Client: The target is a DUF1971 domain-containing protein from Qipengyuania mesophila, possibly just one domain of it, and the binder is a nanobody.

Target sequence: MNAARLETYRTIGPFDERTLPQGLLKEHRLKAGCWGRLDMIAGEVLLVWDDGNGAPVRLGEGDIAVIPPARPHHLEPQCAFSLSIAFQHQF

Starting nanobody: QVQLQESGGGLVQAGGSLRLSCAASGNISGIIAMGWYRQAPGKEREFVAGIEGGDTNYADSVKGRFTISRDNAKNTVYLQMNSLKPEDTAVYYCAAFDLEEMELYWGQGTQVTVSS

Modelled complex:
């Protein structure tokens, strides 16, 4: 797969520790063809890969993470936080 | 597509109670969480209460007074509002999160007015 051009089609949030859906704290995955972009506004979370590949990704204020389609993962809050999530398609 | 229909709003005296309902319909198989937000005139929409898999969470301003519950057979969530105060006056919005679609759905809102 060569480099893809991604276009955001939806953004949700911002979420904090009270409003973030708890399903995101458990193993889940994005649909085929759907990429996630996690934008950290405040605090700290870990992005944990549940497929046994790769170390957890520590995300603090201002950090961005990209979540590829179909890759099982979950979030682990480390403290009070705020984050937004964008969903992207390849076009 | 998910549709959320709120009901149960109205006018009530301070100290009184109301019960809000939100019925979800459509393709609801991916809905994992539901909740309530409210928006007072001139203010931003704020979180009130949420329920996900039996776990509940509340804004500090409503703890001990409001109770969220869910009837899975009816695909309906409720907000029992007790000891209402004038500052609870707002439009109350139901929200639902679909993990499969990664989508947050909103109802059209129901007005709650608490008179002194």
């Amino acid at each position: 797969m060569n480099a893809a051009r991604l276009e955001t089609y939806r953004t949700i949030g911002p979420f904090d520790e009270r409003t973030l859906p708890q399903g995101l704290l458990k193993e889940h995955r994005l649909k085929a063809g759907c990429w996630g972009r996690l934008d950290m506004i405040a605090g700290e979370v870990l992005l944990v890969w549940d497929d046994g590949n790769g170390a957890p990704v520590r995300l603090g204020e201002g950090d961005i993470a990209v979540i590829p389609p179909a890759r099982p993962h979950h979030l682990e809050p480390q403290c009070a936080f705020s984050l937004s999530i964008a969903f992207q398609h390849q076009f | 597509q998910v549709q959320l229909q709120e009901s149960g709003g109205g006018l009530v005296q301070a100290g009184g109670s109301l019960r809000l309902s939100c019925a979800a319909s459509g393709n609801i198989s991916g809905i994992i969480a539901m909740g309530w937000y409210r928006q007072a005139p001139g203010k931003e929409r704020e979180f009130v209460a949420g329920i996900e898999g039996g776990d509940t969470n509340y804004a500090d301003s409503v703890k001990g007074r409001f109770t969220i519950s869910r009837d899975n057979a009816k695909n309906t969530v409720y907000l029992q509002m007790n000891s209402l105060k004038p500052e609870d006056t707002a439009v109350y919005y139901c929200a639902a999160f679909d993990l499969e679609e990664m989508e947050l759905y909103w109802g059209q809102g129901t007005q709650v007015t608490v008179s002194s």

Where on the target does it sit?

Consultant: On strand, loop and helix residues, mostly from target R10 to K31, with F87 alongside. All structures and binding changes here are computed, not measured. Numbering is sequential along each chain, with no antibody scheme.

Client: What does the first substitution, F97M, do to binding?

Consultant: Binding is predicted to become much weaker. In the binder's CDR3, F97 rests against target P21, whereas the methionine variant finds no reliable placement. A flat aromatic ring probably supports proline better than a flexible chain does.

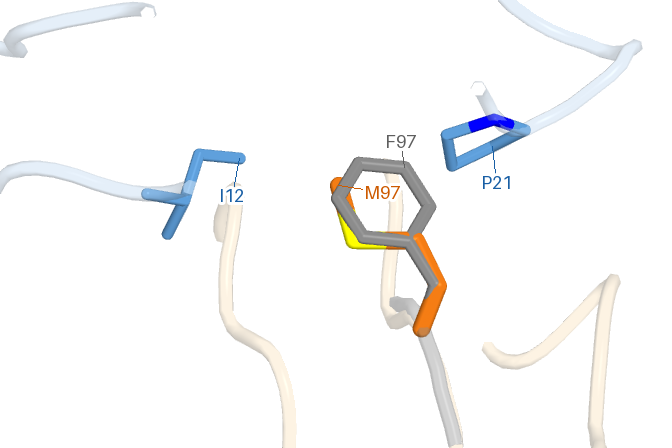
F97M, overlaid on the earlier pose near target I12 and P21, with the old side chain gray, the new one orange and target residues blue. Each close-up shows one of several predicted models, with close polar atoms joined by dashes; the text counts only contacts that most of the models share.

Client: Briefly, how does E100Q change binding?

Consultant: It sharply erodes predicted binding. Binder E100, in CDR3, only grazes target K31, yet the glutamine variant has no dependable pose. Losing a negative charge near lysine may matter, but so faint a contact hardly explains the result.

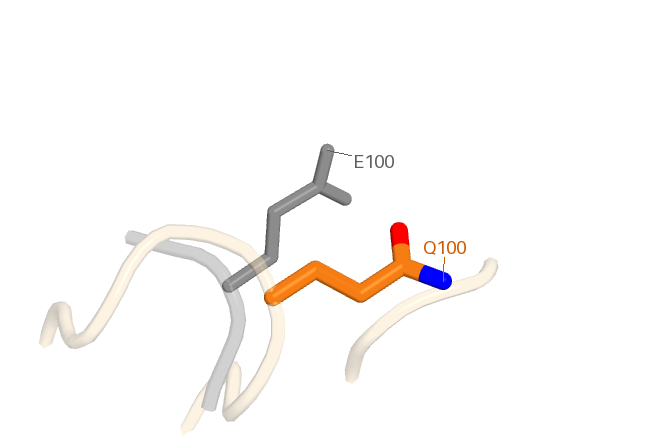
E100Q, with no target residue close enough to draw.

Client: Is N57V with Y58R harmful or helpful?

Consultant: Very harmful, the predictions suggest. In CDR2, binder N57 lies against target R18 and hydrogen-bonds to its backbone, while the backbone of Y58 also bonds to R18. The variant cannot be placed with confidence. Valine has no hydrogen-bonding side chain, and the new arginine may repel R18, but either substitution could be responsible.

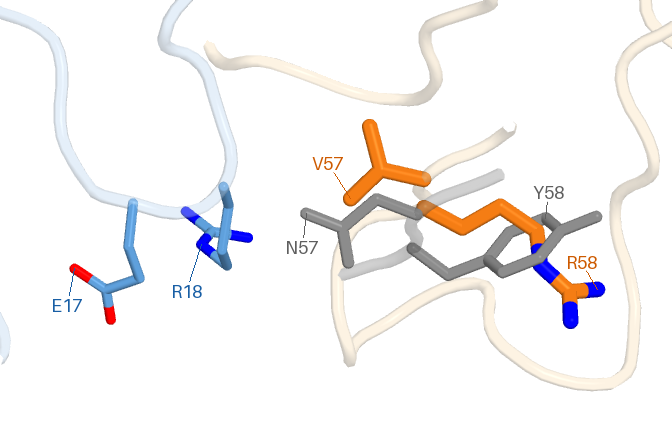
N57V and Y58R near target E17 and R18.

Client: Which way does binding move with E103L?

Consultant: Steeply downward, as modelled. Binder E103, in CDR3, lies along target R10 and forms a salt bridge with it; with leucine, no convincing complex emerges. A branched, purely nonpolar side chain may be a poor partner for this arginine.

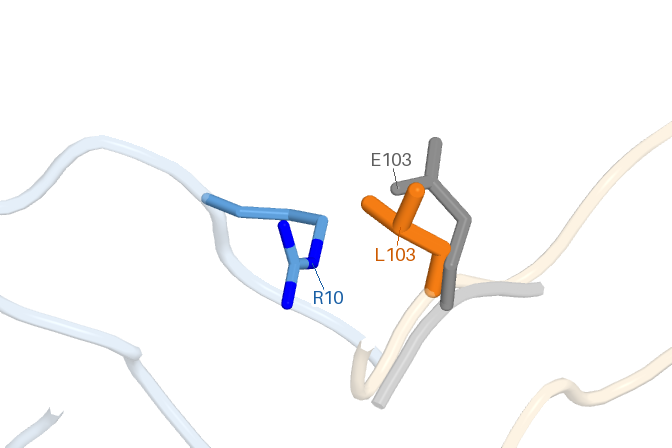
E103L beside target R10.

Client: What follows from L99Y together with E101K?

Consultant: Much weaker predicted binding. In CDR3, binder L99 touches target H28, while E101 pairs with target K31 and bonds through its backbone to target R10. The variant has no trustworthy pose. Lysine facing K31 could turn attraction into repulsion, though the bulkier tyrosine may also contribute.

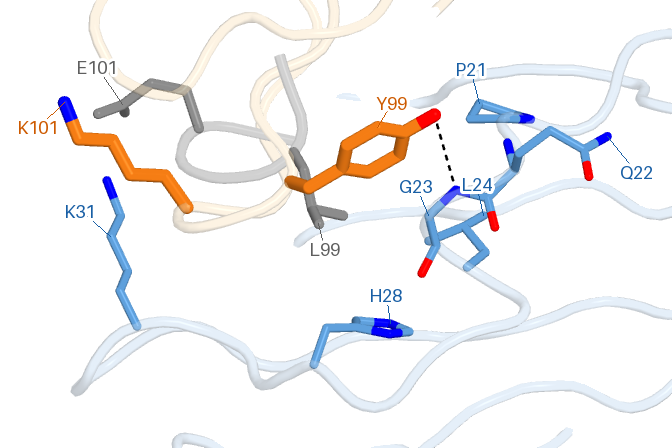
L99Y and E101K with target P21, Q22, G23, L24, H28 and K31.

Client: What does G53D do?

Consultant: It boosts predicted binding. Binder G53, in CDR2, makes no lasting contact, whereas aspartate forms a salt bridge with target K26. That new charge pair is the likely source of the gain. This design becomes the current lead, and the next step builds on it.

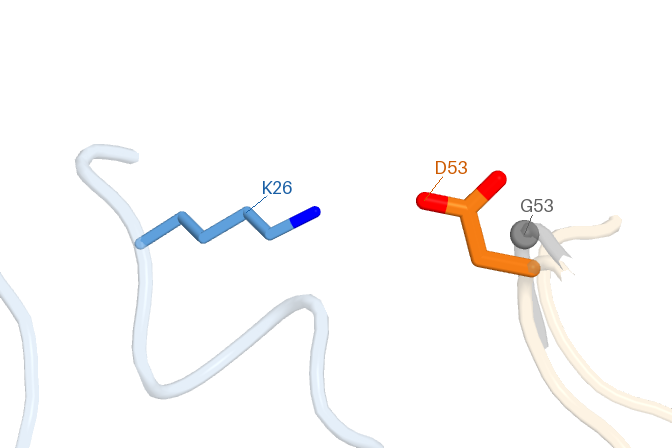
G53D beside target K26.

Client: Does N57E help or harm?

Consultant: It harms predicted binding. Binder N57 sits against target R18, but glutamate scarcely reaches it, and a new contact between binder F97 and target L24 does not compensate. Opposite charge alone seems insufficient when the longer side chain fits less closely. The current lead stands.

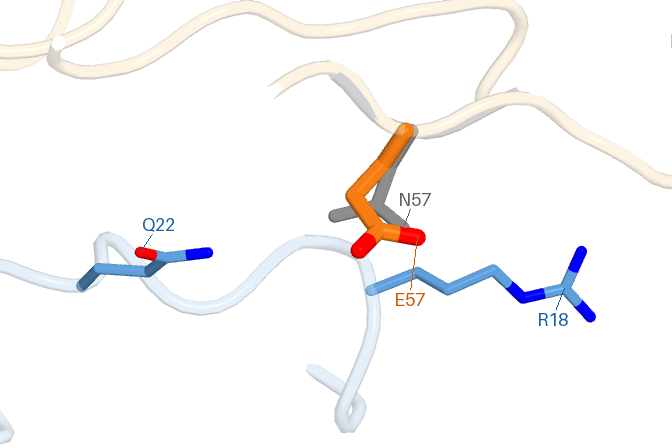
N57E near target R18 and Q22.

Client: And the direction for A33Y with N57T?

Consultant: Downward: computed binding deteriorates greatly. Binder A33, in CDR1, has no regular target contact, N57 leans on target R18, and the variant settles into no clear pose. Tyrosine might crowd the interface, or branched threonine might fit R18 badly; this step cannot separate the two.

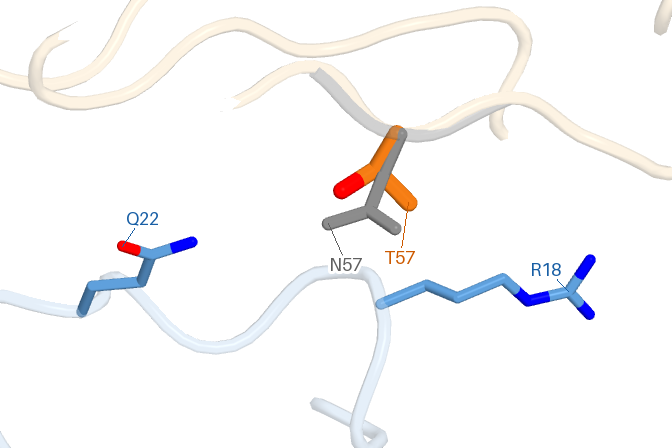
N57T, overlaid on the earlier pose near target R18 and Q22.

Client: What consequence does E52D have?

Consultant: Binding is expected to become far weaker. In CDR2, binder E52 nestles against target P21 and Q22 and hydrogen-bonds to the backbone of Q22 and G23. The aspartate variant lacks a reliable pose. It keeps the charge but is one carbon shorter, so reach probably matters.

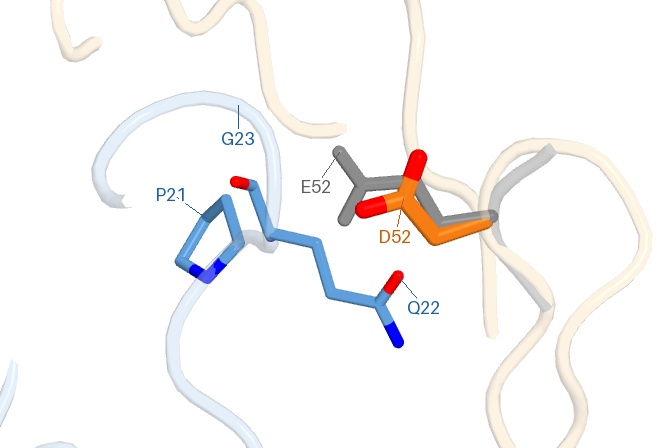
E52D, overlaid on the earlier pose by target P21, Q22 and G23.

Client: How do E103Y and L104F together change binding?

Consultant: They boost it in the prediction. Binder Y103 gives up glutamate's salt bridge but still lies against target R10, perhaps offering its ring to the positive charge. Next along CDR3, L104 only brushes target I12 in the current lead, whereas F104 presses on both I12 and F15, plausibly covering more hydrophobic surface. The gain belongs to the pair, and both join G53D in the current lead.

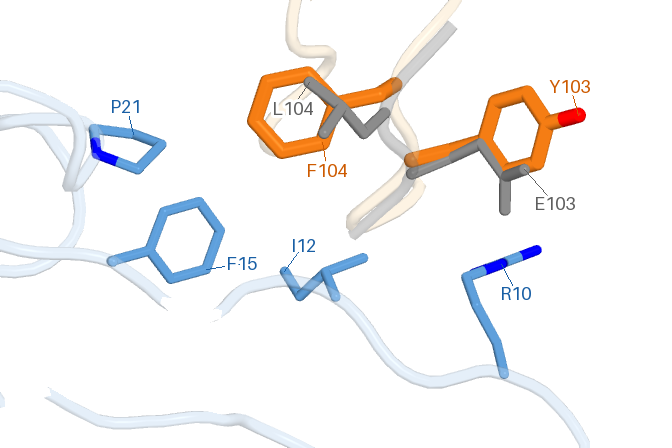
E103Y and L104F with target R10, I12, F15 and P21.

Client: Is N57Y helpful or harmful?

Consultant: Very harmful, apparently, going by the modelling. Binder N57 touches target R18 and bonds to its backbone, while tyrosine leaves no credible pose. The ring may be too large for a spot that suits a compact amide.

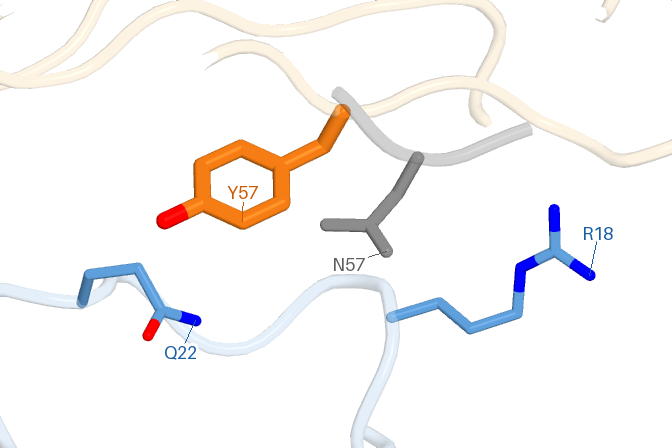
N57Y near target R18 and Q22.

Client: In which direction does A33R take binding?

Consultant: Upward: predicted binding improves. Where alanine makes no steady contact, binder R33 hydrogen-bonds to the backbone of target R18 and lies across target T19 and P21. Binder M102 also picks up contact with target H28. Arginine's long chain and hydrogen-donating tip appear well suited to reaching this loop. A33R joins the current lead.

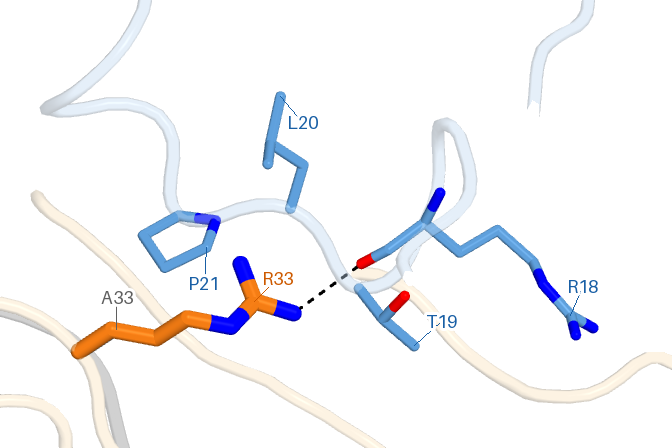
A33R with target R18, T19, L20 and P21.

Client: What happens with M102L plus Y103E?

Consultant: Modelled binding becomes weaker. In CDR3, binder M102 fits against target L24, H28, L30 and F87. Leucine keeps L30, F87 and the backbone hydrogen bond to target R10, but loses L24 and H28. E103 restores the salt bridge with R10, yet the pair still falls short. Methionine's longer reach may matter, as may the lost tyrosine ring. Neither substitution is kept.

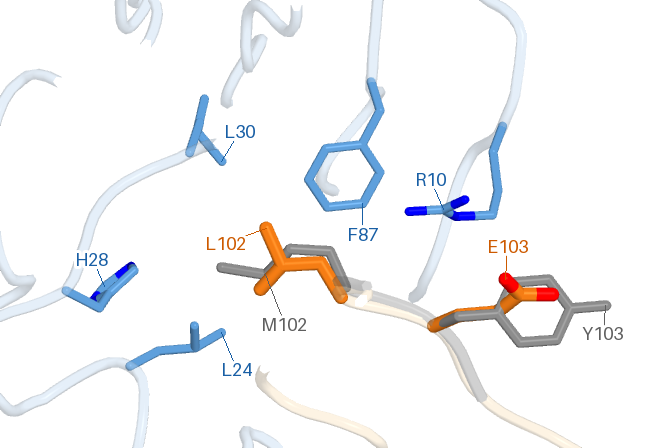
M102L and Y103E with target R10, L24, H28, L30 and F87.

Client: In short, how does E52S affect binding?

Consultant: It severely erodes predicted binding. Binder E52 contacts target P21 and Q22 and bonds to the Q22 and G23 backbone; with serine, the nanobody's placement is uncertain. Like aspartate, serine is probably too short to make those bonds.

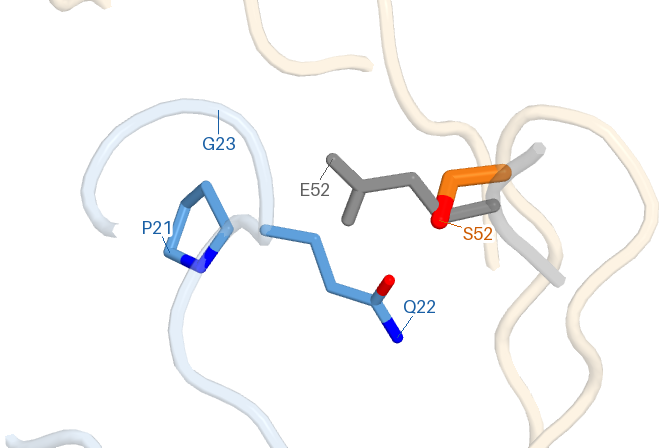
E52S by target P21, Q22 and G23.

Client: Does R33E with L99Y harm or help?

Consultant: It is predicted to do great harm. Binder R33 bonds to the backbone of target R18 and covers T19 and P21, while binder L99 meets target H28. The variant gives no dependable complex. Glutamate cannot donate hydrogen bonds as arginine does, but L99Y appears in an earlier losing pair too, so the cause stays unresolved.

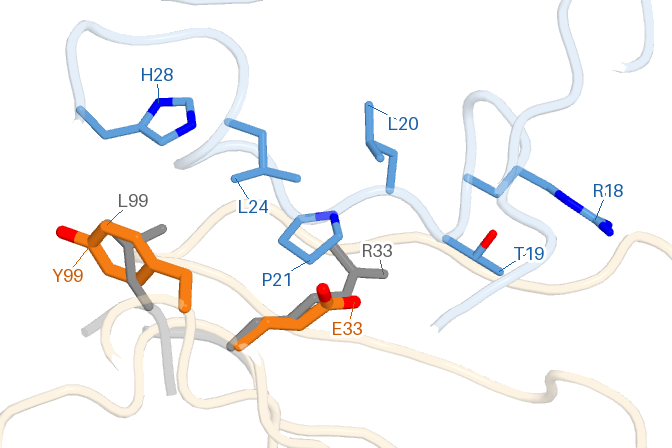
R33E and L99Y, overlaid on the earlier pose with target R18, T19, L20, P21, L24 and H28.

Client: Which way does binding go with I32N and F104Y?

Consultant: Far downward, by prediction. In CDR1, binder I32 skims target P21 and G23, while asparagine skims only G23. Binder F104 contacts target I12, F15 and P21, but tyrosine retains only F15. New contacts, binder F97 with target I12 and binder L99 with target G23, do not make up the loss. Added polarity may disturb this hydrophobic patch, though neither substitution is isolated.

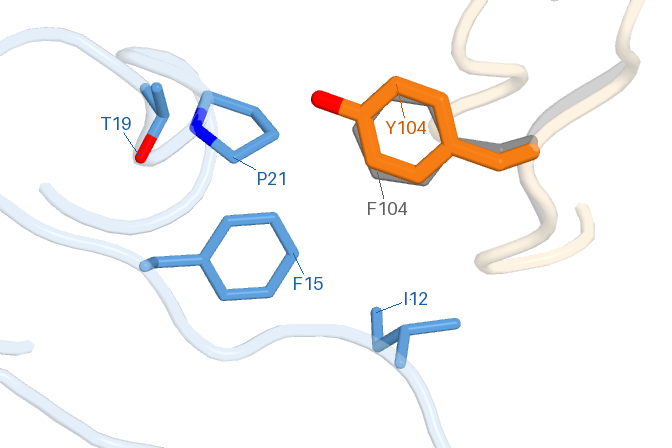
F104Y with target I12, F15, T19 and P21.

Client: Which design is best overall?

Consultant: The one carrying A33R, G53D, E103Y and L104F. It is predicted to bind far better than the start, with a confidently modelled interface.

Final nanobody: QVQLQESGGGLVQAGGSLRLSCAASGNISGIIRMGWYRQAPGKEREFVAGIEDGDTNYADSVKGRFTISRDNAKNTVYLQMNSLKPEDTAVYYCAAFDLEEMYFYWGQGTQVTVSS

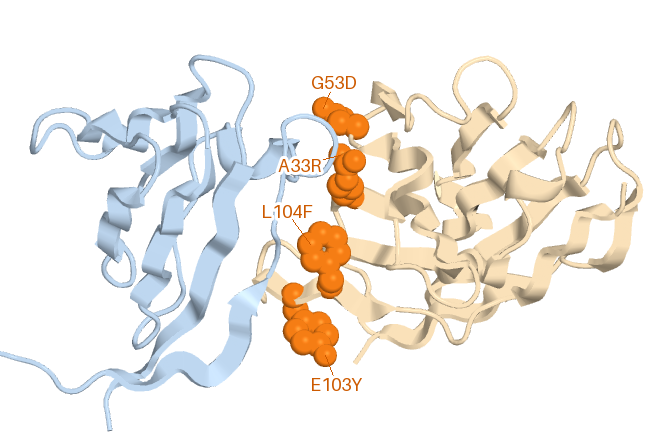
The final complex, with the target pale blue, the binder pale orange and the side chains that differ from the start as orange spheres.

Client: So what does this target want from a binder?

Consultant: The predictions favor hydrophobic cover combined with well-placed polar groups. In the binder's CDR3, that means phenylalanine at 97 against target P21, phenylalanine at 104 over I12, F15 and P21, and tyrosine at 103 along R10. Methionine at 102 spans target L24, H28, L30 and F87, with leucine at 99 also meeting H28. The support for 99, 102 and 104, and for tyrosine at 103, comes from paired substitutions.

Target backbone calls for side chains of the right reach: binder R33 and N57 at R18, and binder E52 at Q22 and G23. Framework F47 adds contact with target R18 and T19. The target's lysines suit acids, binder D53 for K26 and E101 for K31, and the predictions also favor keeping binder E100.

They argue against shortening binder E52, replacing N57 with glutamate or tyrosine, and putting methionine at 97 or leucine at 103. Less certainly, they discourage reversing the charge at 33 or 101 and adding polarity at 32 and 104. A salt bridge seems worthwhile when the surrounding fit is preserved, but it does not guarantee stronger predicted binding.